The target is leucine rich repeat containing 40, from Bilateria, and the stretch used here may be a single domain of it. Leucine-rich repeats commonly serve as platforms for protein–protein contacts. The binder is a nanobody of 112 residues.

Target sequence: MKNLGKLRSIVLNCNRFRSFPEVLYHMVSLETIMLGNNQVDGLDPSGLMRLRSLSTLDLSNNDVLKVPPELGLCTSLRCLSLEGNPFRAPRAAIVAKGTDAVMEYLRSRIPA

Starting binder sequence: EVQLVESGGGLVQAGGSLRLSCVASGITIGNNLMAWYRQPPGNERDWVATIEGDMTDYADSVKGRFTVSRDNAKNTLYLQMNSLEPEDTATYYCWDVQNNIWGQGTLVTVSS

Co-folded model of the target and the binder:
Amino acid sequence: MKNLGKLRSIVLNCNRFRSFPEVLYHMVSLETIMLGNNQVDGLDPSGLMRLRSLSTLDLSNNDVLKVPPELGLCTSLRCLSLEGNPFRAPRAAIVAKGTDAVMEYLRSRIPA
Amino acid sequence: EVQLVESGGGLVQAGGSLRLSCVASGITIGNNLMAWYRQPPGNERDWVATIEGDMTDYADSVKGRFTVSRDNAKNTLYLQMNSLEPEDTATYYCWDVQNNIWGQGTLVTVSS
Repeated sequence: MKNLGKLRSIVLNCNRFRSFPEVLYHMVSLETIMLGNNQVDGLDPSGLMRLRSLSTLDLSNNDVLKVPPELGLCTSLRCLSLEGNPFRAPRAAIVAKGTDAVMEYLRSRIPA
Repeated sequence: EVQLVESGGGLVQAGGSLRLSCVASGITIGNNLMAWYRQPPGNERDWVATIEGDMTDYADSVKGRFTVSRDNAKNTLYLQMNSLEPEDTATYYCWDVQNNIWGQGTLVTVSS
């Protein structure tokens, strides 16, 4: 028996993480990461791309200063929550349109 | 007052074994997501092992040599380290990721 998918969801909301918890980049079976209401200041797109099953990422109400355009290459993402962060791009109007709009915007910003 | 206290470090010859303990007080570790990290002298902390419930994972450099486990009756996380190499020399830290609490570390020195 193998419930080995038990590490598919992790809830770390309302903690004092100042950076994306590095251990999560090693947990390749994750589908859902909830990190709302922390102090996370950045993302590593190459680390996130190792999480090939990741469909939901909540980074609402954090301190993310820049959303790397390469995040748009994380094609498994279906729900990306970025509201309440200080980054200037994507603009709030794009964020309000939802995950597909954000991911399309980010992919358009990857240098050719 | 919540804390994790590592112990069991020391000087050991290459090829030897050590078992590290991480005793929690003020919290129950239960099935929490926990990790071992190590910081070699003059370097950044590196991931060693993760445990959540009964699921474990290891860095490639320690697979087959190290085993993470826990004993909930003793509120303790263990790291069994076998076939130690000089490159395993580091301060080893226990991290309760769920609660974002780090221990103070225990030094392991592996001599050739």

Residues are numbered sequentially along each chain. The structures were modelled, and whether a mutation strengthened, weakened or left binding unchanged was also judged by computation; nothing was measured.

The site lies near the start of the target. Its helical part supplies Lys6, Leu7, Glu22, Val23, Leu24 and His26, its strand Ser9, Ile10 and Val11, and its loops Leu12, Asn15, Arg16, Phe17, Pro21 and Met27. Much of this surface is greasy, with charged residues around it.

In the starting model, the binder's CDR1 placed Leu33 against Ile10 and Met27. In CDR2, Thr50 met Val23, while Glu52 and Met55 both lay on Leu7, Met55 also reaching Lys6. In CDR3, Trp95 covered Phe17, Pro21 and Val23, Val97 touched Val23, Gln98 hydrogen-bonded to the backbone of Val11, and Asn100 sat on Phe17. From the framework, Tyr37 hydrogen-bonded to Glu22 and to the backbone of Val23, and Trp47 rested on His26. This design was the first template.

## Thr50Ser + Asn100Leu

In the template, Thr50 in CDR2 packed against target Val23, and Asn100 in CDR3 lay on target Phe17. Mutant Thr50Ser + Asn100Leu: predicted target binding was greatly diminished, and the template was kept. The model settled on no dependable placement, so no new contacts can be read. Serine lacks threonine's methyl group, which may have cost some apolar contact with Val23, but the pair cannot be separated.

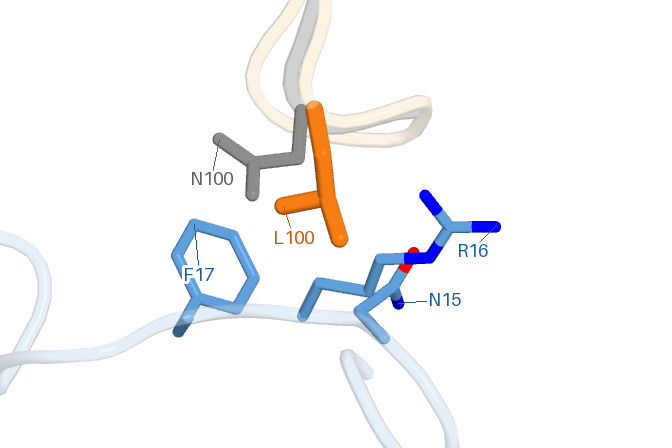
Asn100Leu laid onto the earlier design's pose, near target Asn15, Arg16 and Phe17, with the old side chain gray, the new one orange and the target blue. Dashes in these pictures mark polar contacts in a single prediction; the description keeps to bonds found in a majority of the models.

## Leu33Met + Glu52Ile

Leu33 in CDR1 touched target Ile10 and Met27; Glu52 in CDR2 lay on target Leu7. As a result of Leu33Met + Glu52Ile, predicted affinity held at about the same level, and the template was not replaced. The binder shifted on the target. Met33 now met Leu12, Phe17 and Val23, and Ile52 met Leu4. Thr50 also reached Leu4, while Met55 and the backbone of Thr56 reached Lys2. In exchange, Tyr37 lost its bond to the Val23 backbone, Trp95 lost Pro21 and Gln98 lost the Val11 backbone. These gains and losses may roughly have cancelled.

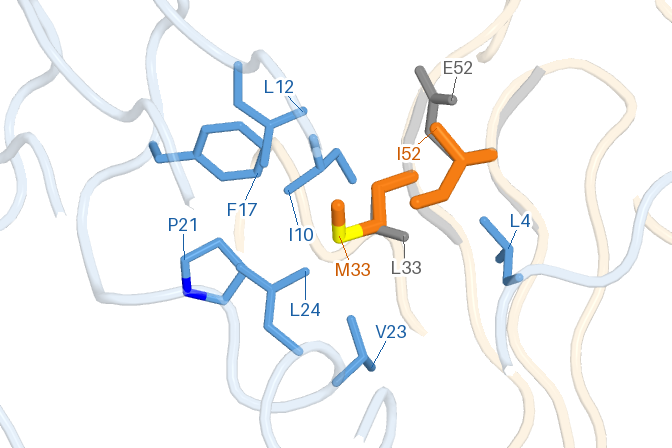
Leu33Met and Glu52Ile in the new pose, with the old binder laid onto it, near target Leu4, Ile10, Leu12, Phe17 and Val23.

## Ala35Tyr + Val97Leu

Ala35 in CDR1 made only slight contact with target Val23, and Val97 in CDR3 packed against the same residue. In comparison to the template, the binder carrying Ala35Tyr + Val97Leu showed a large predicted loss of affinity for the target, and it was dropped. No reliable pose emerged. Both new side chains are larger, tyrosine much more so, and crowding near Val23 is a plausible cause.

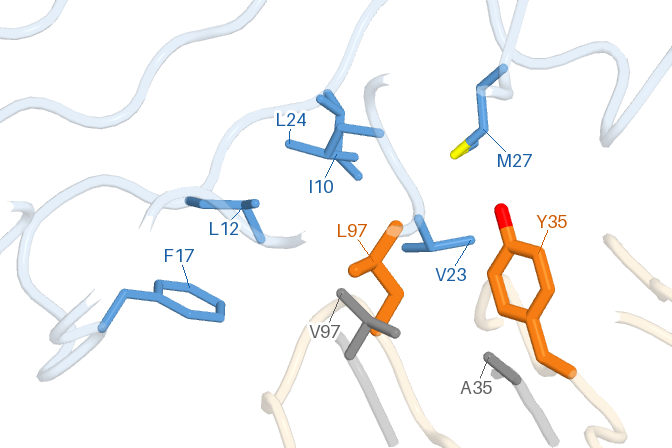
Val97Leu and Ala35Tyr near target Ile10, Leu12, Phe17, Val23, Leu24 and Met27.

## Glu52Trp + Asn100Lys

Glu52 still lay on target Leu7, and Asn100 on target Phe17. Glu52Trp + Asn100Lys: a far worse binder, by prediction, so the template stood. The modelled arrangement was again too uncertain to give contacts. Tryptophan is the largest of the side chains and may not have fitted at position 52, though Lys100 could equally have contributed.

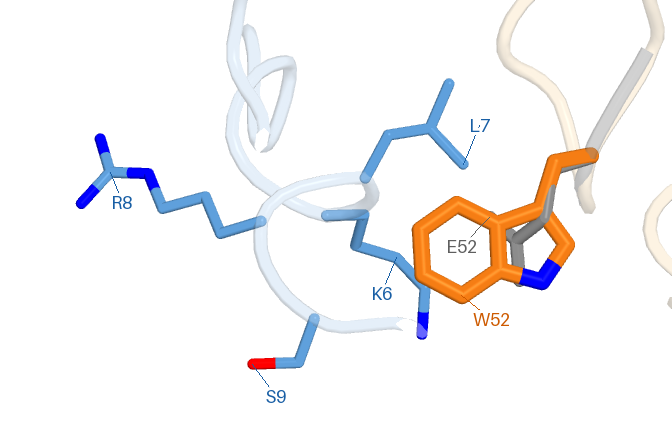
Glu52Trp laid onto the earlier design's pose, near target Lys6, Leu7, Arg8 and Ser9.

## Gly53Tyr + Asn100Asp

Gly53 in CDR2 had no steady contact with the target, while Asn100 packed against target Phe17. Introducing Gly53Tyr + Asn100Asp was predicted to raise binding to the target, and this mutant became the new template. Asp100 stayed on Phe17, and Tyr53 found no steady partner. The changes appeared at unmutated residues: Glu52 left Leu7 and formed a salt bridge with target Arg8, Asp57 formed another, and Met55 also packed on Arg8. The new charge pairing may explain the gain, but neither mutation can be credited alone.

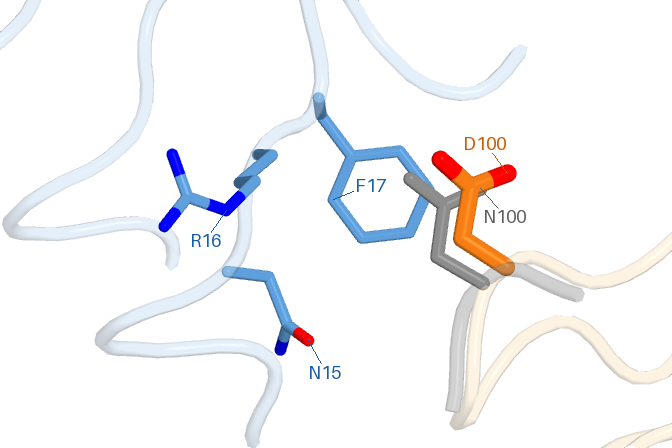
Asn100Asp near target Asn15, Arg16 and Phe17.

## Leu33Met + Met55Leu

Leu33 touched target Ile10 and Met27, and Met55 now lay on target Arg8. Annotation for the binder: Leu33Met + Met55Leu made it bind the target far worse, by prediction, and the template was retained. Here the pose was readable. Met33 kept Ile10 and Met27 and added Leu24; Leu55 gave up Arg8 for Leu4 and Leu7. These contacts do not explain so large a drop.

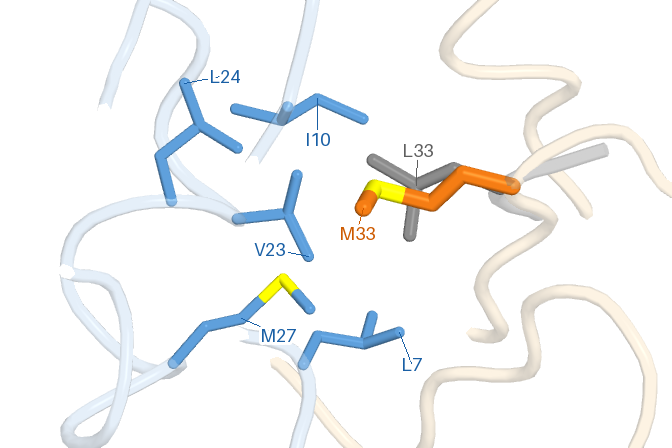
Leu33Met near target Leu7, Ile10, Val23, Leu24 and Met27.

## Leu33Ile + Glu52Trp

Leu33 packed on target Ile10 and Met27, and Glu52 held its salt bridge with target Arg8. Mutant Leu33Ile + Glu52Trp: target binding was predicted to be greatly diminished, and the template did not change. The model gave no trustworthy interface. The bulk of tryptophan is again a possible problem at position 52, but the effect of Ile33 is not isolated.

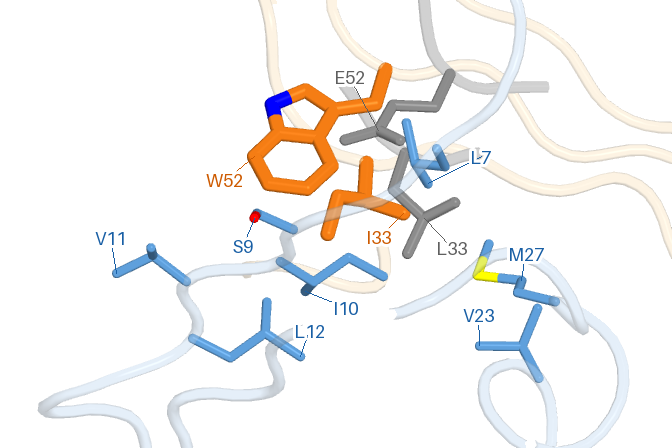
Glu52Trp and Leu33Ile near target Leu7, Ser9, Ile10, Val11, Leu12, Val23 and Met27.

## Leu33Tyr + Val97Ile

Leu33 held the same two target residues, Ile10 and Met27, and Val97 packed on target Val23. As a result of Leu33Tyr + Val97Ile, predicted affinity decreased sharply, and the mutant was set aside. Its placement on the target could not be trusted. Tyrosine is bulkier and more polar than leucine, which may suit this greasy spot poorly; isoleucine's small increase in size may also have mattered.

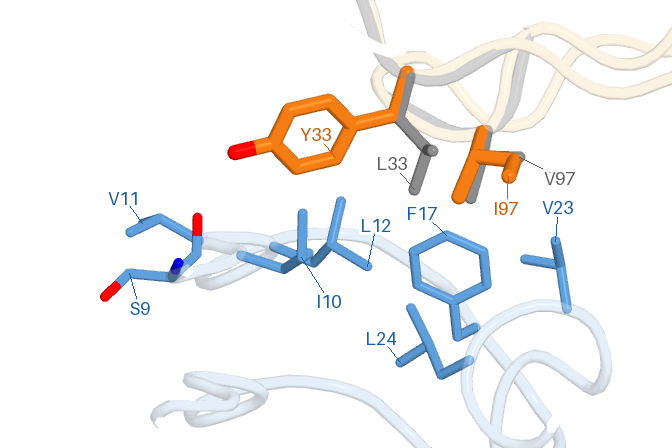
Leu33Tyr and Val97Ile laid onto the earlier design's pose, near target Ser9, Ile10, Val11, Leu12, Phe17, Val23 and Leu24.

## Thr50Ile + Val97Phe

In the current template, Thr50 packed on both Val23 and Met27 of the target, and Val97 on Val23. In comparison to the template, the binder carrying Thr50Ile + Val97Phe showed a large predicted loss of affinity for the target, so nothing was carried forward. No clear pose was found. Phenylalanine is much larger than valine and may have been too big beside Val23, though Ile50 remains a possible contributor.

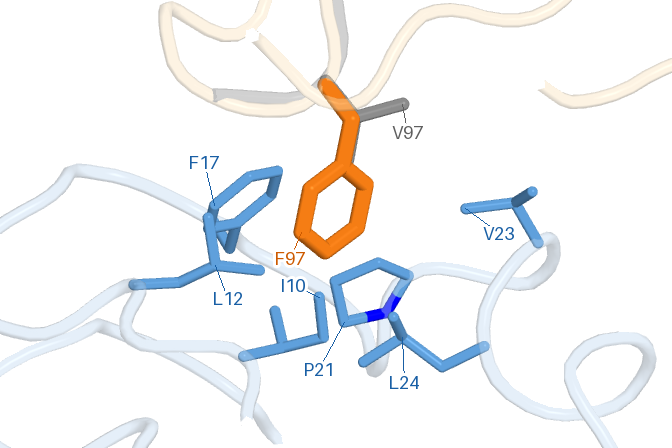
Val97Phe laid onto the earlier design's pose, near target Ile10, Leu12, Phe17, Pro21, Val23 and Leu24.

## Thr50Tyr + Glu52Tyr

Thr50 packed on target Val23 and Met27, and Glu52 formed its salt bridge with target Arg8. Thr50Tyr + Glu52Tyr: a better binder, by prediction, and the new template. Tyr50 kept Val23 and Met27. Tyr52 gave up the salt bridge, but its side chain hydrogen-bonded to the backbones of Lys6 and Ser9 and packed on Leu7, Ile10 and Met27. Tyr53 now reached Leu7, while Met55 and Asp57 lost their contacts with Arg8. Tyrosine can pair an aromatic face with a polar hydroxyl, which probably suited this mixed surface, though the two mutations were not tested apart.

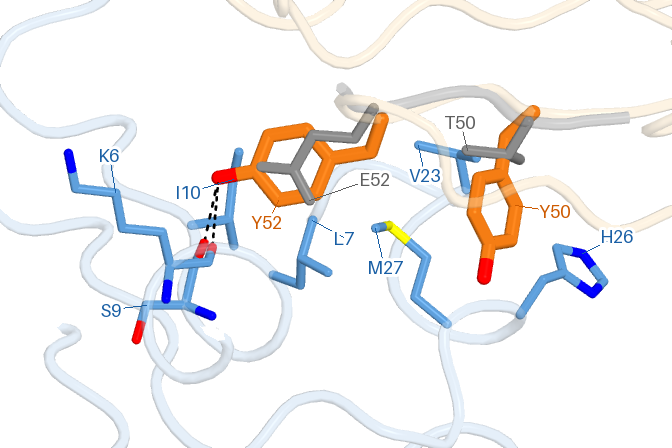
Glu52Tyr and Thr50Tyr near target Lys6, Leu7, Ser9, Ile10, Val23, His26 and Met27.

## Tyr50Gly + Asp54Glu

Tyr50 packed on target Val23 and Met27; Asp54, also in CDR2, had no steady target contact. Introducing Tyr50Gly + Asp54Glu was predicted to lower binding to the target, and the template stayed in place. The pose shifted. Gly50 only grazed Met27, and Glu54 still had no steady partner. Tyr52 exchanged its bonds to the Lys6 and Ser9 backbones for one to Val11 and lost Met27. Trp47 gained Val23 and Gln98 gained Leu12. Losing the aromatic side chain at position 50 is the likelier cause.

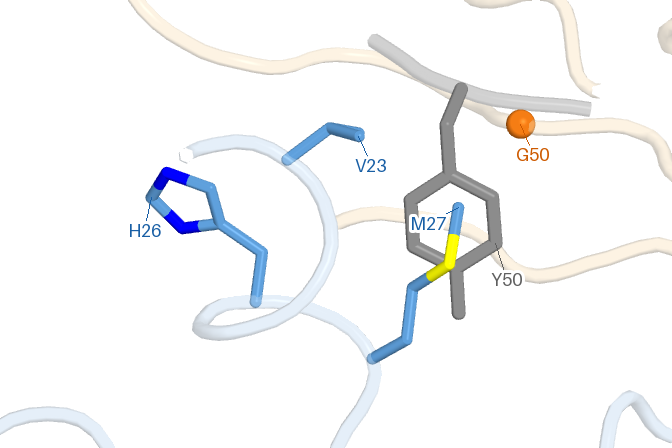
Tyr50Gly near target Val23, His26 and Met27.

## Tyr52Ile + Val97Gln

Tyr52 hydrogen-bonded to the backbones of target Lys6 and Ser9 and packed on Leu7, Ile10 and Met27; Val97 lay on target Val23. Annotation for the binder: Tyr52Ile + Val97Gln made it bind the target far worse, by prediction, and it was not adopted. No dependable contacts could be assigned. Isoleucine's side chain cannot hydrogen-bond as tyrosine's did, a likely cost, while polar Gln97 may have added to it.

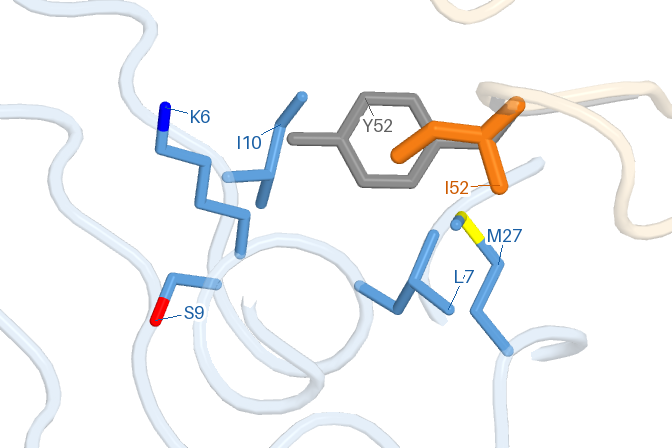
Tyr52Ile laid onto the earlier design's pose, near target Lys6, Leu7, Ser9, Ile10 and Met27.

## Tyr52Lys + Gln98Arg

Tyr52 made the same hydrogen bonds and packing, and Gln98 in CDR3 hydrogen-bonded to the backbone of target Val11. Mutant Tyr52Lys + Gln98Arg: predicted target binding was greatly diminished, leaving the template unchanged. The interface could not be modelled reliably. Lys52 would bring positive charge toward a region holding Lys6 and Arg8, so repulsion is plausible, but Arg98 may share the blame.

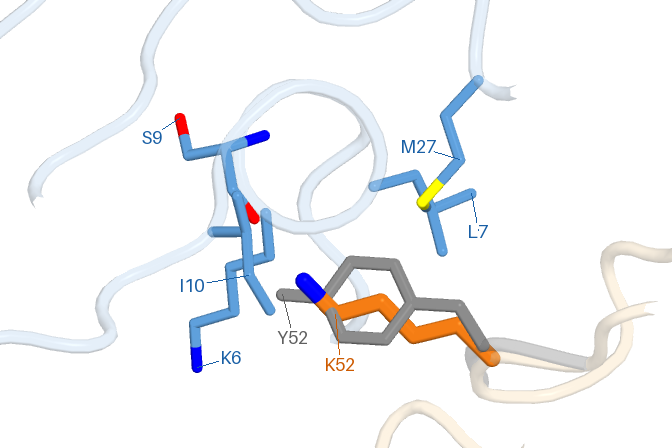
Tyr52Lys laid onto the earlier design's pose, near target Lys6, Leu7, Ser9, Ile10 and Met27.

## Tyr52Ala + Val97Ile

Tyr52 and Val97 held their template contacts, the first across Lys6, Leu7, Ser9, Ile10 and Met27 of the target, the second on Val23. As a result of Tyr52Ala + Val97Ile, predicted affinity decreased sharply, and the mutant was discarded. The model offered no firm pose. Alanine is too small to replace tyrosine's packing and has no side-chain hydrogen bond to offer, which probably hurt, with Ile97 an unresolved second factor.

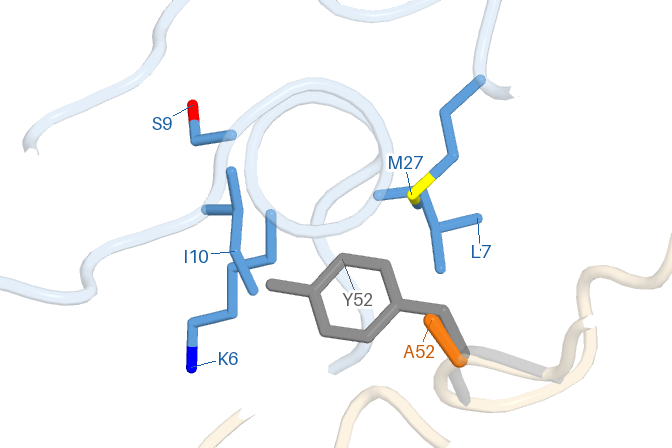
Tyr52Ala laid onto the earlier design's pose, near target Lys6, Leu7, Ser9, Ile10 and Met27.

## Leu33Glu + Tyr53Ala

Leu33 packed on target Ile10 and Met27, and Tyr53 on target Lys6 and Leu7. In comparison to the template, the binder carrying Leu33Glu + Tyr53Ala showed a large predicted loss of affinity for the target, and the template was kept. No confident arrangement resulted. Glutamate would place a charge against apolar Ile10 and Met27, a probable penalty, while Ala53 would shed aromatic surface.

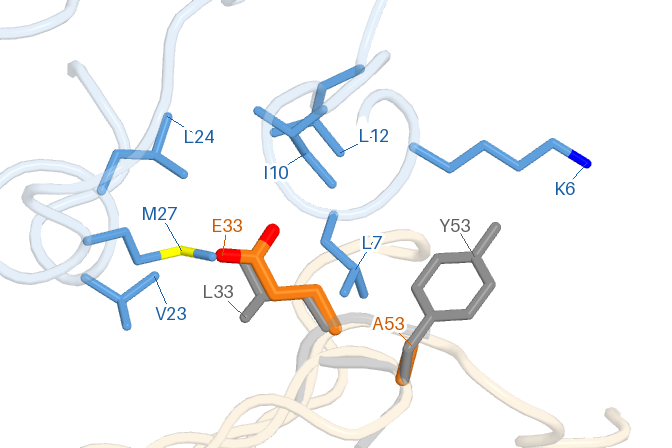
Leu33Glu and Tyr53Ala laid onto the earlier design's pose, near target Lys6, Leu7, Ile10, Leu12, Val23, Leu24 and Met27.

## Asp57Glu + Val97Pro

Asp57 in CDR2 made only marginal contact with target His26, and Val97 packed on target Val23. Asp57Glu + Val97Pro: a far worse binder, by prediction, and not carried forward. The pose was again unreliable. Proline's rigid ring may have disturbed the CDR3 loop, though Glu57 was not tested separately.

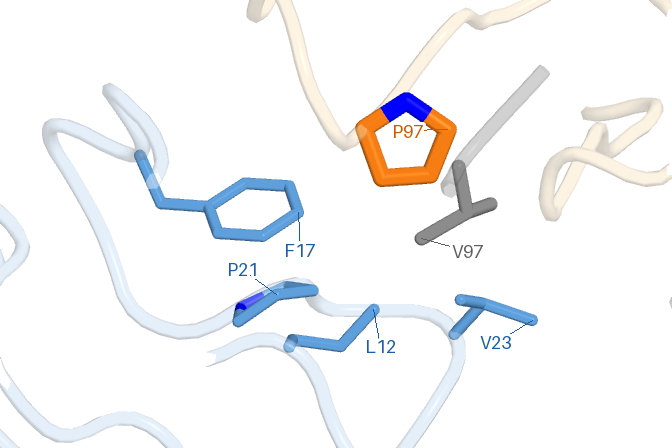
Val97Pro near target Leu12, Phe17, Pro21 and Val23.

## The final design and what the target wants

The best design was therefore the mutant that introduced Thr50Tyr + Glu52Tyr on top of Gly53Tyr + Asn100Asp. Its binding was predicted to be far better than that of the starting binder.

Final binder sequence: EVQLVESGGGLVQAGGSLRLSCVASGITIGNNLMAWYRQPPGNERDWVAYIYYDMTDYADSVKGRFTVSRDNAKNTLYLQMNSLEPEDTATYYCWDVQNDIWGQGTLVTVSS

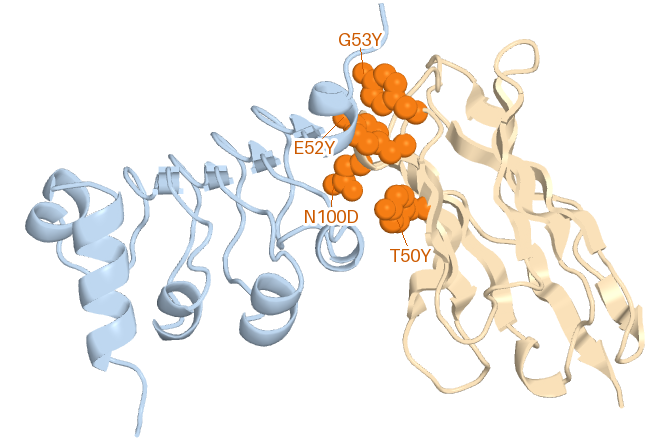
The whole final complex, target pale blue and binder pale orange, with the changed side chains Tyr50, Tyr52, Tyr53 and Asp100 as orange spheres.

The predictions favor a binder that lays aromatic side chains from CDR2 across the target's Lys6–Ile10 stretch, Val23 and Met27. Tyrosine at position 52 looks central, since it combines packing with hydrogen bonds to the target's backbone. Isoleucine, lysine and alanine all fared far worse in its place, and tryptophan failed twice in place of the earlier glutamate, though always with a partner mutation. Tyrosine at 50 also appears favorable, and glycine there was worse. Tyr53 adds contact with Lys6 and Leu7.

Position 33 wants a medium-sized apolar side chain against Ile10 and Met27. Leucine was never bettered: methionine was neutral in one pair and far worse in another, and isoleucine, tyrosine and glutamate all came with large losses. Position 97 seems to want valine against Val23, as leucine, isoleucine, phenylalanine, glutamine and proline each appeared in a much weaker mutant. At position 100, aspartate beside Phe17 was part of an improvement, whereas leucine and lysine accompanied large losses.

Gln98 is best kept for its bond to the Val11 backbone, although its one replacement was tested alongside a change at 52. Tyr37, Trp47 and Trp95 hold contacts in the final model but were never varied, so their importance is inferred from those contacts alone. The main things to avoid are charge facing Ile10 and Met27, extra positive charge near Lys6 and Arg8, and added bulk beside Val23 at positions 35 and 97. Because every mutant carried two mutations, these lessons remain probable rather than proven.